# Substitutions in a minibinder against a Brevundimonas surface-adhesin E family protein

The target is a surface-adhesin E family protein from Brevundimonas.

Target sequence: MHNLLVAILFGSFTSATLQTEPATPPPERLDDAGVSDWLDTYIEMEGWAVIAADGVAVALGSPDGVIVRADGDLQAQIRHEYYRPTTIGPFQTSSNLQTRVIDCEERRHRVISMTLFEGHNLHGQLASQNNDSASWTTPSEGSVAYRVMNRVCRAPSEGESLPLAR

Starting minibinder sequence: SEIEKILIKKMKKVVEEIMNARIKMEDSVNVEEFKKIIEKLQKELEKLIKEYEEKTGKPAIPSLMAV

Folding the sequences together gives this model.
């Protein structure tokens, strides 16, 4: 049971294509230097900036991908790169892409799209969920989402790529 | 068949709930509550997948990738 079911699920997705890359090792250390070295080695950063990191993932933003909506809210693409393959539903995923709508005045946001990828760097699309009418939420101070919102809402001259504290 | 359609709908709903719980976990500093919710939903999904595969003879995952 263990070997067959696990091998079918993981083997079918991880080894079913000729484009599947070898498994990416996690950072050797989860401090700033270890995560930075990991990003430099394995993560394709062109067009992306580090917004936040924690013990499980790095959140990246696309500065050129921020749209000002007609009502003044910001629409941003937020990419997560997991240090280790993460189970979400029936999928093993190493990256995802979210479209968020951010109300900087009221300091609330909503996730209107999320796409899961098997590999890092948005490679190997698994599933997508769209919810254009997702409800507003207010991220708690100290959360990853709070740090992402603060970074996206900064003035363009302040939106440069910077390492963020964990 | 109708049972196949019912089970696909149920499985898609649970996947949606798992993804939403992951999003809500990003809003929180206390992630352990959401980890427990996700674990429960993961187990529910595993049961539905097993039922689908037993009743239809087909793998469930391809039907779920279209979400």
């Amino acid at each position: 049971m263990h070997n067959l079911l696990v091998a079918i699920l993981f083997g079918s997705f991880t080894s079913a294509t000729l484009q599947t890359e070898p498994a990416t090792p996690p950072p050797e250390r989860l401090d700033d230097a270890g995560v930075s070295d990991w990003l430099d080695t394995y993560i394709e950063m062109e067009g992306w900036a580090v917004i936040a990191a924690d013990g499980v993932a790095v959140a990246l933003g696309s500065p050129d991908g921020v749209i000002v909506r007609a009502d003044g809210d910001l629409q941003a693409q937020i990419r997560h790169e997991y240090y280790r393959p993460t189970t979400i539903g029936p999928f093993q995923t190493s990256s995802n892409l979210q479209t968020r709508v951010i109300d900087c005045e009221e300091r609330r946001h909503r996730v209107i799209s999320m796409t899961l990828f098997e590999g890092h760097n948005l490679h190997g699309q698994l599933a997508s969920q769209n919810n254009d009418s997702a409800s507003w939420t207010t991220p708690s101070e100290g959360s990853v989402a709070y740090r992402v919102m603060n970074r996206v809402c900064r003035a363009p001259s302040e939106g440069e790529s910077l390492p963020l504290a964990r | 068949s109708e049972i196949e359609k019912i089970l696909i709908k149920k499985m898609k709903k649970v996947v949606e709930e798992i993804m939403n719980a992951r999003i809500k976990m990003e809003d929180s500093v206390n992630v352990e509550e959401f980890k427990k919710i996700i674990e429960k939903l993961q187990k529910e999904l595993e049961k539905l997948i097993k039922e689908y595969e037993e009743k239809t003879g087909k793998p469930a995952i391809p039907s779920l990738m279209a979400v």

All structures and binding outcomes here are computed predictions, not measurements.

Round 1. E16R+D27N binding outlook: predicted to be strongly negative. In the starting binder, D27 on the first helix hydrogen-bonds to target H109 and T137 and pairs its backbone with target S140, while E16 only grazes target Q129. The variant cannot be placed reliably on the target, so its contacts are unknown. Both substitutions make the binder more positive, but neither can be blamed alone.

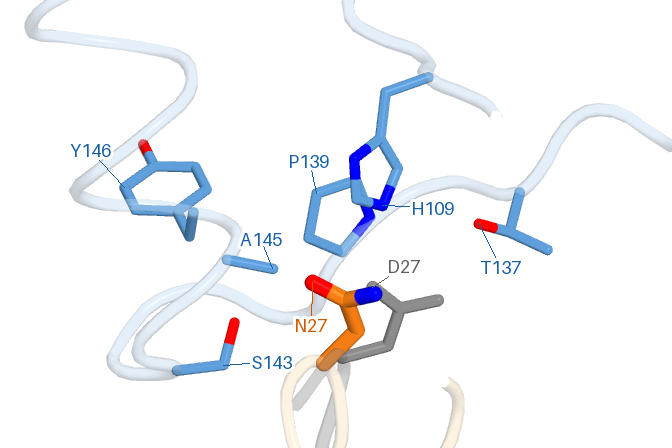
D27N overlaid on the earlier pose near target H109, T137 and P139, with the old side chain gray, the new one orange and target residues blue. In every panel, a dashed line is a polar contact in that particular model; some don't hold up in repeat predictions, and the text doesn't count them.

Round 2. Bottom line on I23M+I61P: much poorer predicted binding. Binder I23 rests against target V111 and M114, and binder I61 against target P90. No dependable complex emerges for the variant. Proline lacks the backbone NH used in helical hydrogen bonds and may disturb the third helix, although a poorly fitting methionine is also possible.

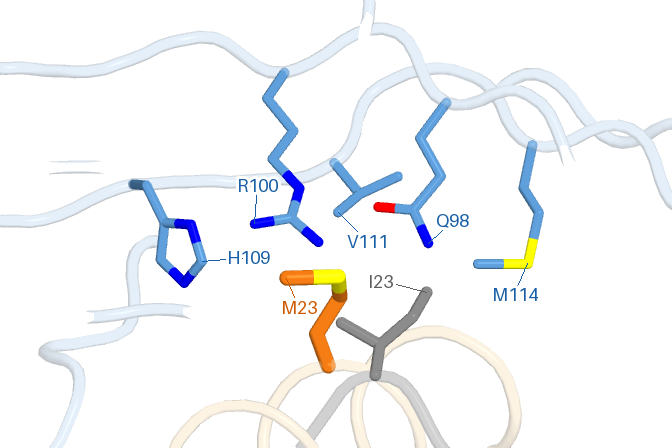
I23M beside target R100, H109, V111 and M114.

Round 3. The I18V+E26I variant is predicted to bind the target less tightly than the current lead, still the starting design. Binder E26 forms a salt bridge with target R100, and its backbone hydrogen-bonds to target S143 and A145. Isoleucine trades these for a nonpolar contact with A145. Binder V18 settles against target I88, which I18 only brushes, so the visible losses lie at position 26.

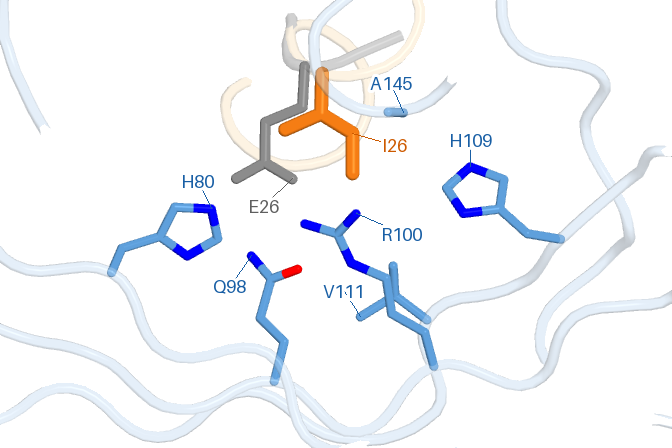
E26I among target H80, Q98, R100 and A145.

Round 4. The thing to know about D27G+L64K is that it strengthens the modelled interaction, making this variant the current lead. Binder G27 gives up the aspartate's contacts with target H109, T137 and P139 but keeps its backbone bonds to S140, while binder K64 loses the leucine's contact with target P90. Elsewhere, binder E26 exchanges a backbone bond to target S143 for one to V144, and binder P62 meets target P90 and F91. Glycine may let the helix end sit better against the target loop, though its effect is not isolated.

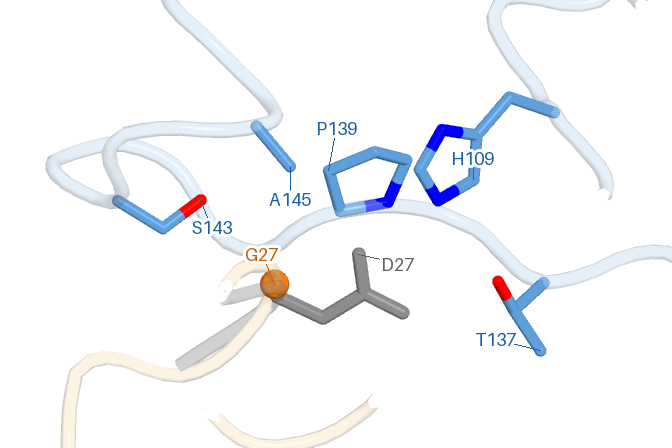
D27G near target H109, T137 and P139.

Round 5. For E26F+G27T, the computed binding outlook is strongly negative. In the current lead, these two binder residues make backbone bonds to target S140, V144 and A145, and the glutamate reaches target Q98 and R100. The variant has no trustworthy placement. An aromatic ring next to a branched threonine may be too bulky where the two backbones approach so closely.

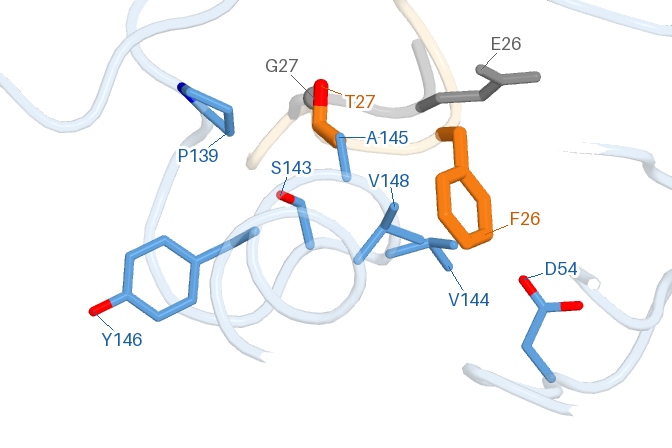
E26F+G27T overlaid on the earlier pose, near target P139, S143, V144 and A145.

Round 6. The bottom line on M19I+R22H is improved predicted binding, and both substitutions join the current lead. Binder I19 touches target M114, L116 and Q129 just as methionine does, and binder H22 takes over the arginine's contact with target I88. Binder I18 and L45 gain contacts with target G89 and P90, respectively. Less flexible side chains may suit this largely nonpolar surface, but the unchanged partners at 19 and 22 offer little explanation.

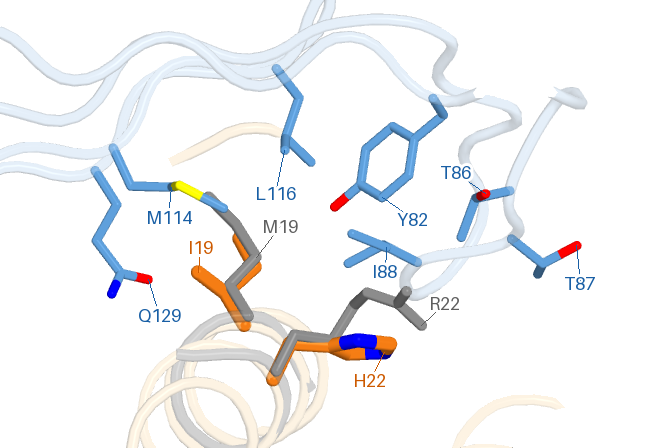
M19I+R22H with target T87, I88, M114, L116 and Q129.

Round 7. The complex between the target and the I61A+M65T variant is expected to be less tight than with the current lead. Binder M65 lies against target P90, whereas T65 finds no lasting partner. Position 61 has little contact before or after. The binder also shifts, taking its P62 off target P90 and F91 and its A66 off target A127. Shrinking two hydrophobic side chains together may unseat the tail.

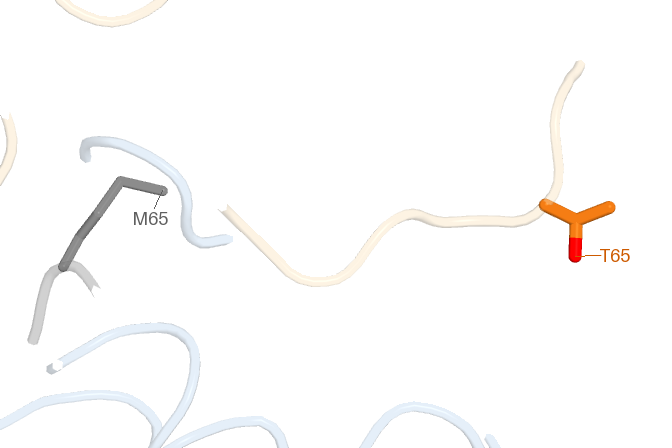
M65T with the old binder overlaid on the new pose and no target residue close enough to draw.

Round 8. What to know about E26D+I61A is that it weakens the predicted interaction. Binder D26 keeps the salt bridge to target R100 and the backbone bond to A145, but the shorter side chain loses the hydrogen bond to target Q98. Neither residue at binder position 61 holds a stable contact, yet binder A66 again leaves target A127. Since round 7 shares I61A, the alanine may carry part of the cost.

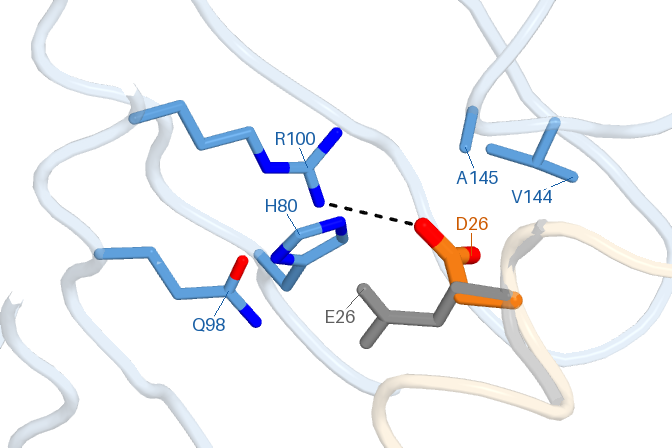
E26D beside target Q98, R100 and A145.

Round 9. I23D+S28I+V29S+M65L binding outlook: very negative in the prediction. In the current lead, binder I23, V29 and M65 touch target V111, G142 and P90, respectively, while binder S28 skims target S140 and S143. The variant yields no reliable bound structure. Placing a charged aspartate against nonpolar V111 is a plausible cause, but four simultaneous substitutions leave that unproven.

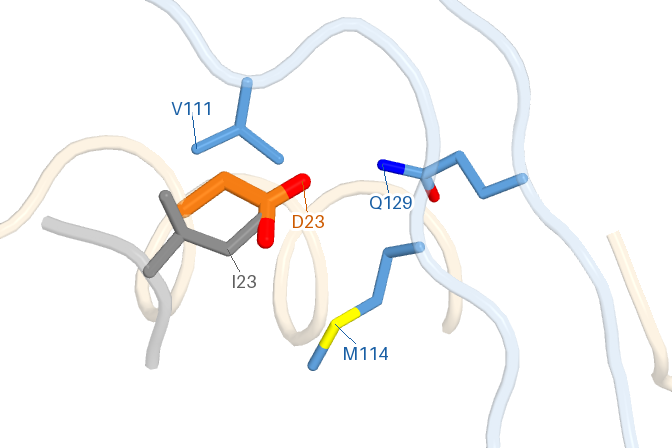
I23D overlaid on the earlier pose, near target V111, M114 and Q129.

Round 10. Bottom line on E16Q+L45I: poorer computed binding. Binder Q16 makes fuller contact with target Q129 than the glutamate does. On the binder's second helix, L45 spans target G89 and P90, but I45 reaches only G89. Isoleucine branches closer to the backbone than leucine, so shape may matter here even when size and hydrophobicity are preserved.

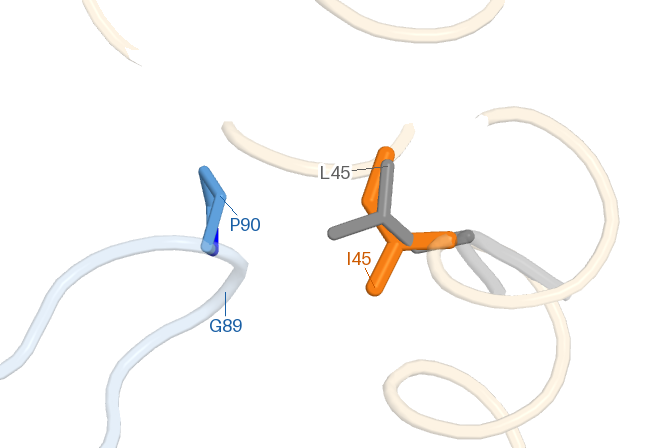
L45I next to target G89 and P90.

Round 11. The I19E+N20D variant is predicted to bind far less tightly than the current lead. Binder I19 covers target M114, L116 and Q129, and binder N20 hydrogen-bonds to that same glutamine. The variant's position on the target is too uncertain to assign contacts. Two new carboxylates probably suit this patch poorly, because stripping water from a charge is costly without an opposite charge to meet it.

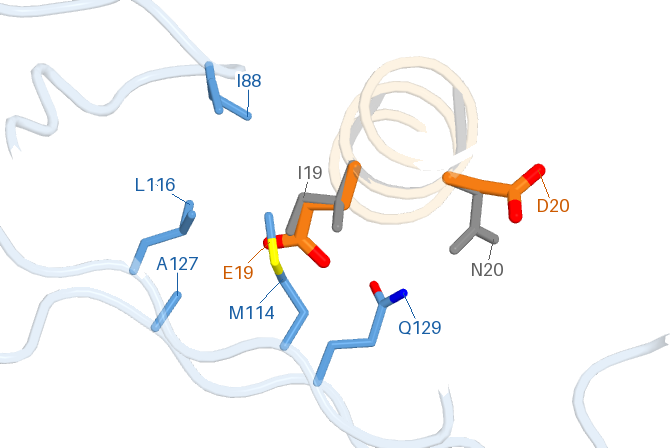
I19E+N20D overlaid on the earlier pose, with target M114, L116 and Q129.

Round 12. The thing to know about G27D+V29G is that it is expected to weaken the interaction. Binder D27 regains hydrogen bonds to target H109 and T137, but neighbouring E26 loses its backbone bond to target A145. Binder G29 gives up the valine's contact with target G142 and only grazes S143. Together with round 4, this suggests that glycine suits position 27 despite making fewer hydrogen bonds, although removing the valine could also explain the result.

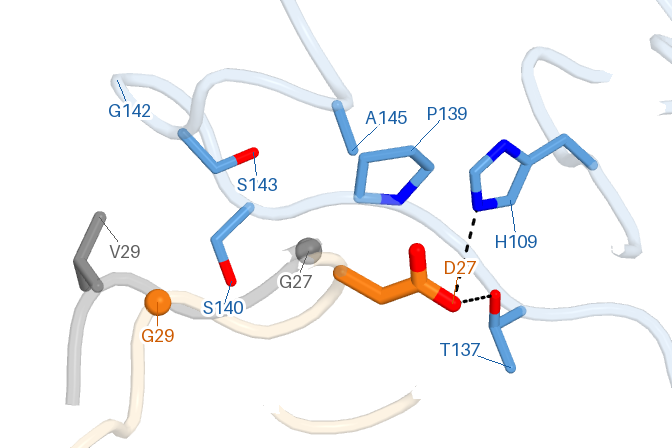
G27D+V29G near target H109, T137, S140, G142 and S143.

Round 13. For E16D+I18M, the predicted binding outlook is negative. Binder D16 turns a glancing contact with target Q129 into hydrogen bonds. However, binder I18 touches target I88 and G89, and M18 retains only G89. Binder Q42 also loses target G89, and binder L45 loses target P90. The new polar bonds apparently do not repay a looser fit around this loop.

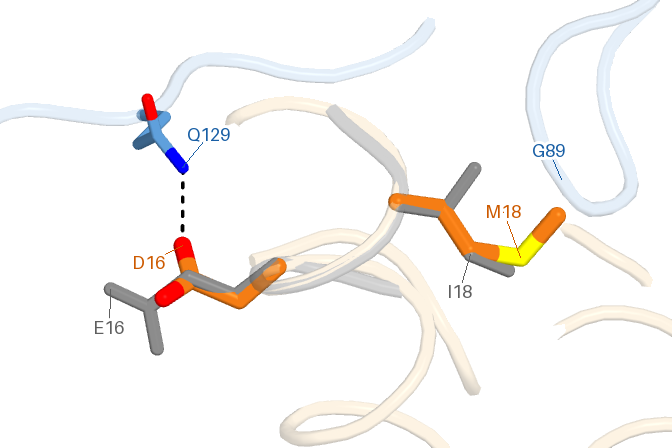
E16D+I18M near target G89 and Q129, with the old binder overlaid on the new pose.

Round 14. The bottom line on Q42R+M65F is poorer modelled binding. Binder Q42 sits against target G89 and hydrogen-bonds to its backbone, whereas R42 makes no persistent contact. Binder F65 touches target P90 as the methionine does. Losing the glutamine's bond is the likelier cause, perhaps because the longer, charged arginine cannot adopt the same geometry.

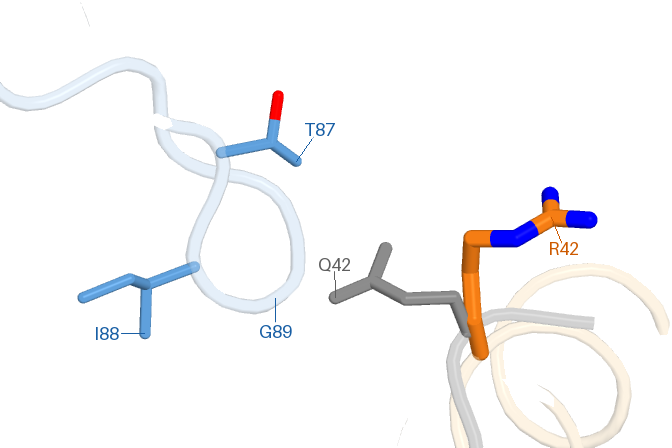
Q42R beside target T87, I88 and G89.

Round 15. The V15F+K64L+M65T+A66K variant is predicted to bind more tightly than the current lead, and replaces it. Binder V15 touches only target P90, while F15 spreads across I88, G89, P90, F91, L116 and A127. Binder L64 returns to target P90, T65 swaps the methionine's P90 contact for a backbone bond to target S128, and K66 merely brushes S128 where the alanine rests on target A127. An aromatic ring filling a hydrophobic patch is an attractive explanation, but it is not tested alone. M65T also appears in the setback of round 7, so its company seems to matter.

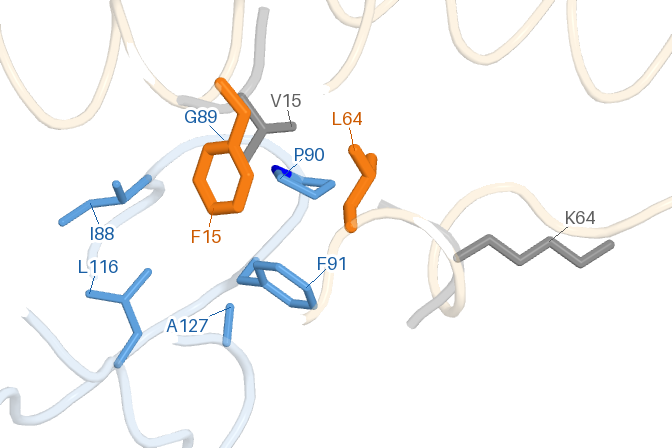
V15F+K64L with target I88, G89, P90, F91, L116 and A127.

Round 16. What to know about F15Y+E26Q+L45N+I49Y is that it greatly weakens the predicted interaction. Binder Y15 keeps target G89, P90 and F91 but loses I88, L116 and A127, possibly because its hydroxyl is hard to bury. Binder Q26 hydrogen-bonds to target H80, Q98 and R100 without the salt bridge. Binder N45 loosens the contact with target G89, Y49 leans more fully on target P90, and T65 loses its bond to target S128. Any of these changes could contribute.

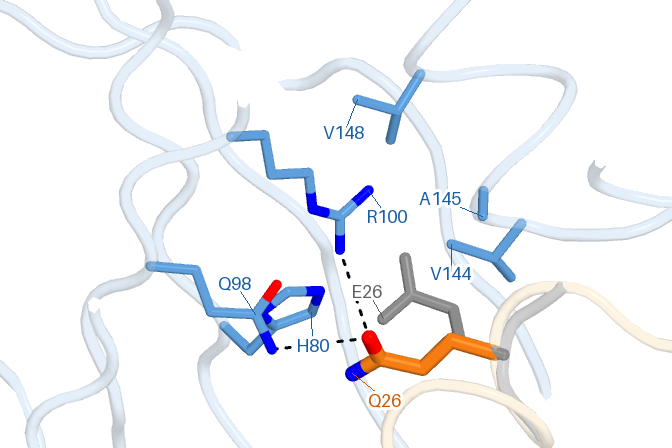
E26Q among target H80, Q98, R100, V144 and A145.

Round 17. E26G+K66I binding outlook: predicted to be about neutral, so the current lead stays. Binder G26 loses the glutamate's links to target H80, R100 and V144, keeping only the backbone bond to A145. Binder position 66 grazes target S128 either way, and binder L64 leaves target P90. The contacts do not explain why these losses cost so little, and the result warns against calling the salt bridge essential.

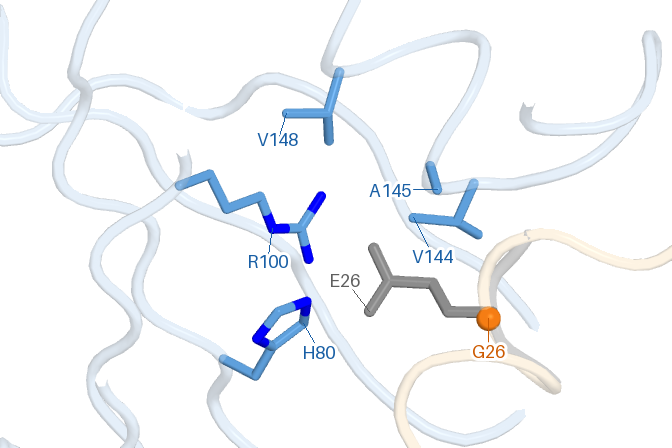
E26G near target H80, R100, V144 and A145.

The best design overall comes from round 15, and its predicted binding is far better than the start's, with a confidently modelled interface. It carries V15F+M19I+R22H+D27G+M65T+A66K, position 64 having returned to leucine.

Final sequence: SEIEKILIKKMKKVFEEIINAHIKMEGSVNVEEFKKIIEKLQKELEKLIKEYEEKTGKPAIPSLTKV

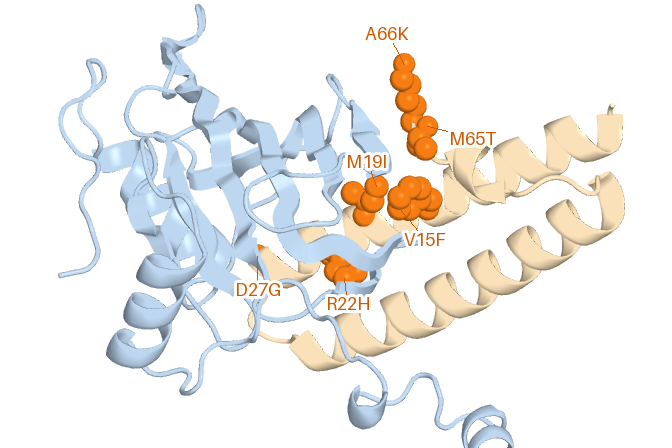
The whole final complex, with the target pale blue, the binder pale orange and side chains that differ from the start as orange spheres.

What does this target want from a binder? Every round combines substitutions, so preferences at single positions remain inferences. The predictions favor a hydrophobic face on the binder's first helix: phenylalanine at 15 between the target's I88 to F91 stretch and its L116 and A127, with isoleucines at 18, 19 and 23, the last against target V111 and M114. Histidine at binder position 22 fits beside target I88. Around target G89 and P90, they favor binder Q42 for its hydrogen bond and L45 and I61 for their nonpolar bulk. Position 64 accepts leucine or lysine, and the binder's tail bonds to target S128 through the backbones of T65 and V67.

At the end of the first helix, the predictions favor backbone pairing with target S140 and A145, with binder glycine at 27 and valine at 29. Glutamate at binder position 26 complements target H80 and R100, although a variant with glycine there does about as well. They disfavor variants with isoleucine, phenylalanine, aspartate or glutamine at 26, acidic residues at 19, 20 or 23, tyrosine at 15, or proline or alanine at 61. Above all, they favor preserving the fit around both target loops over adding side-chain hydrogen bonds at its expense.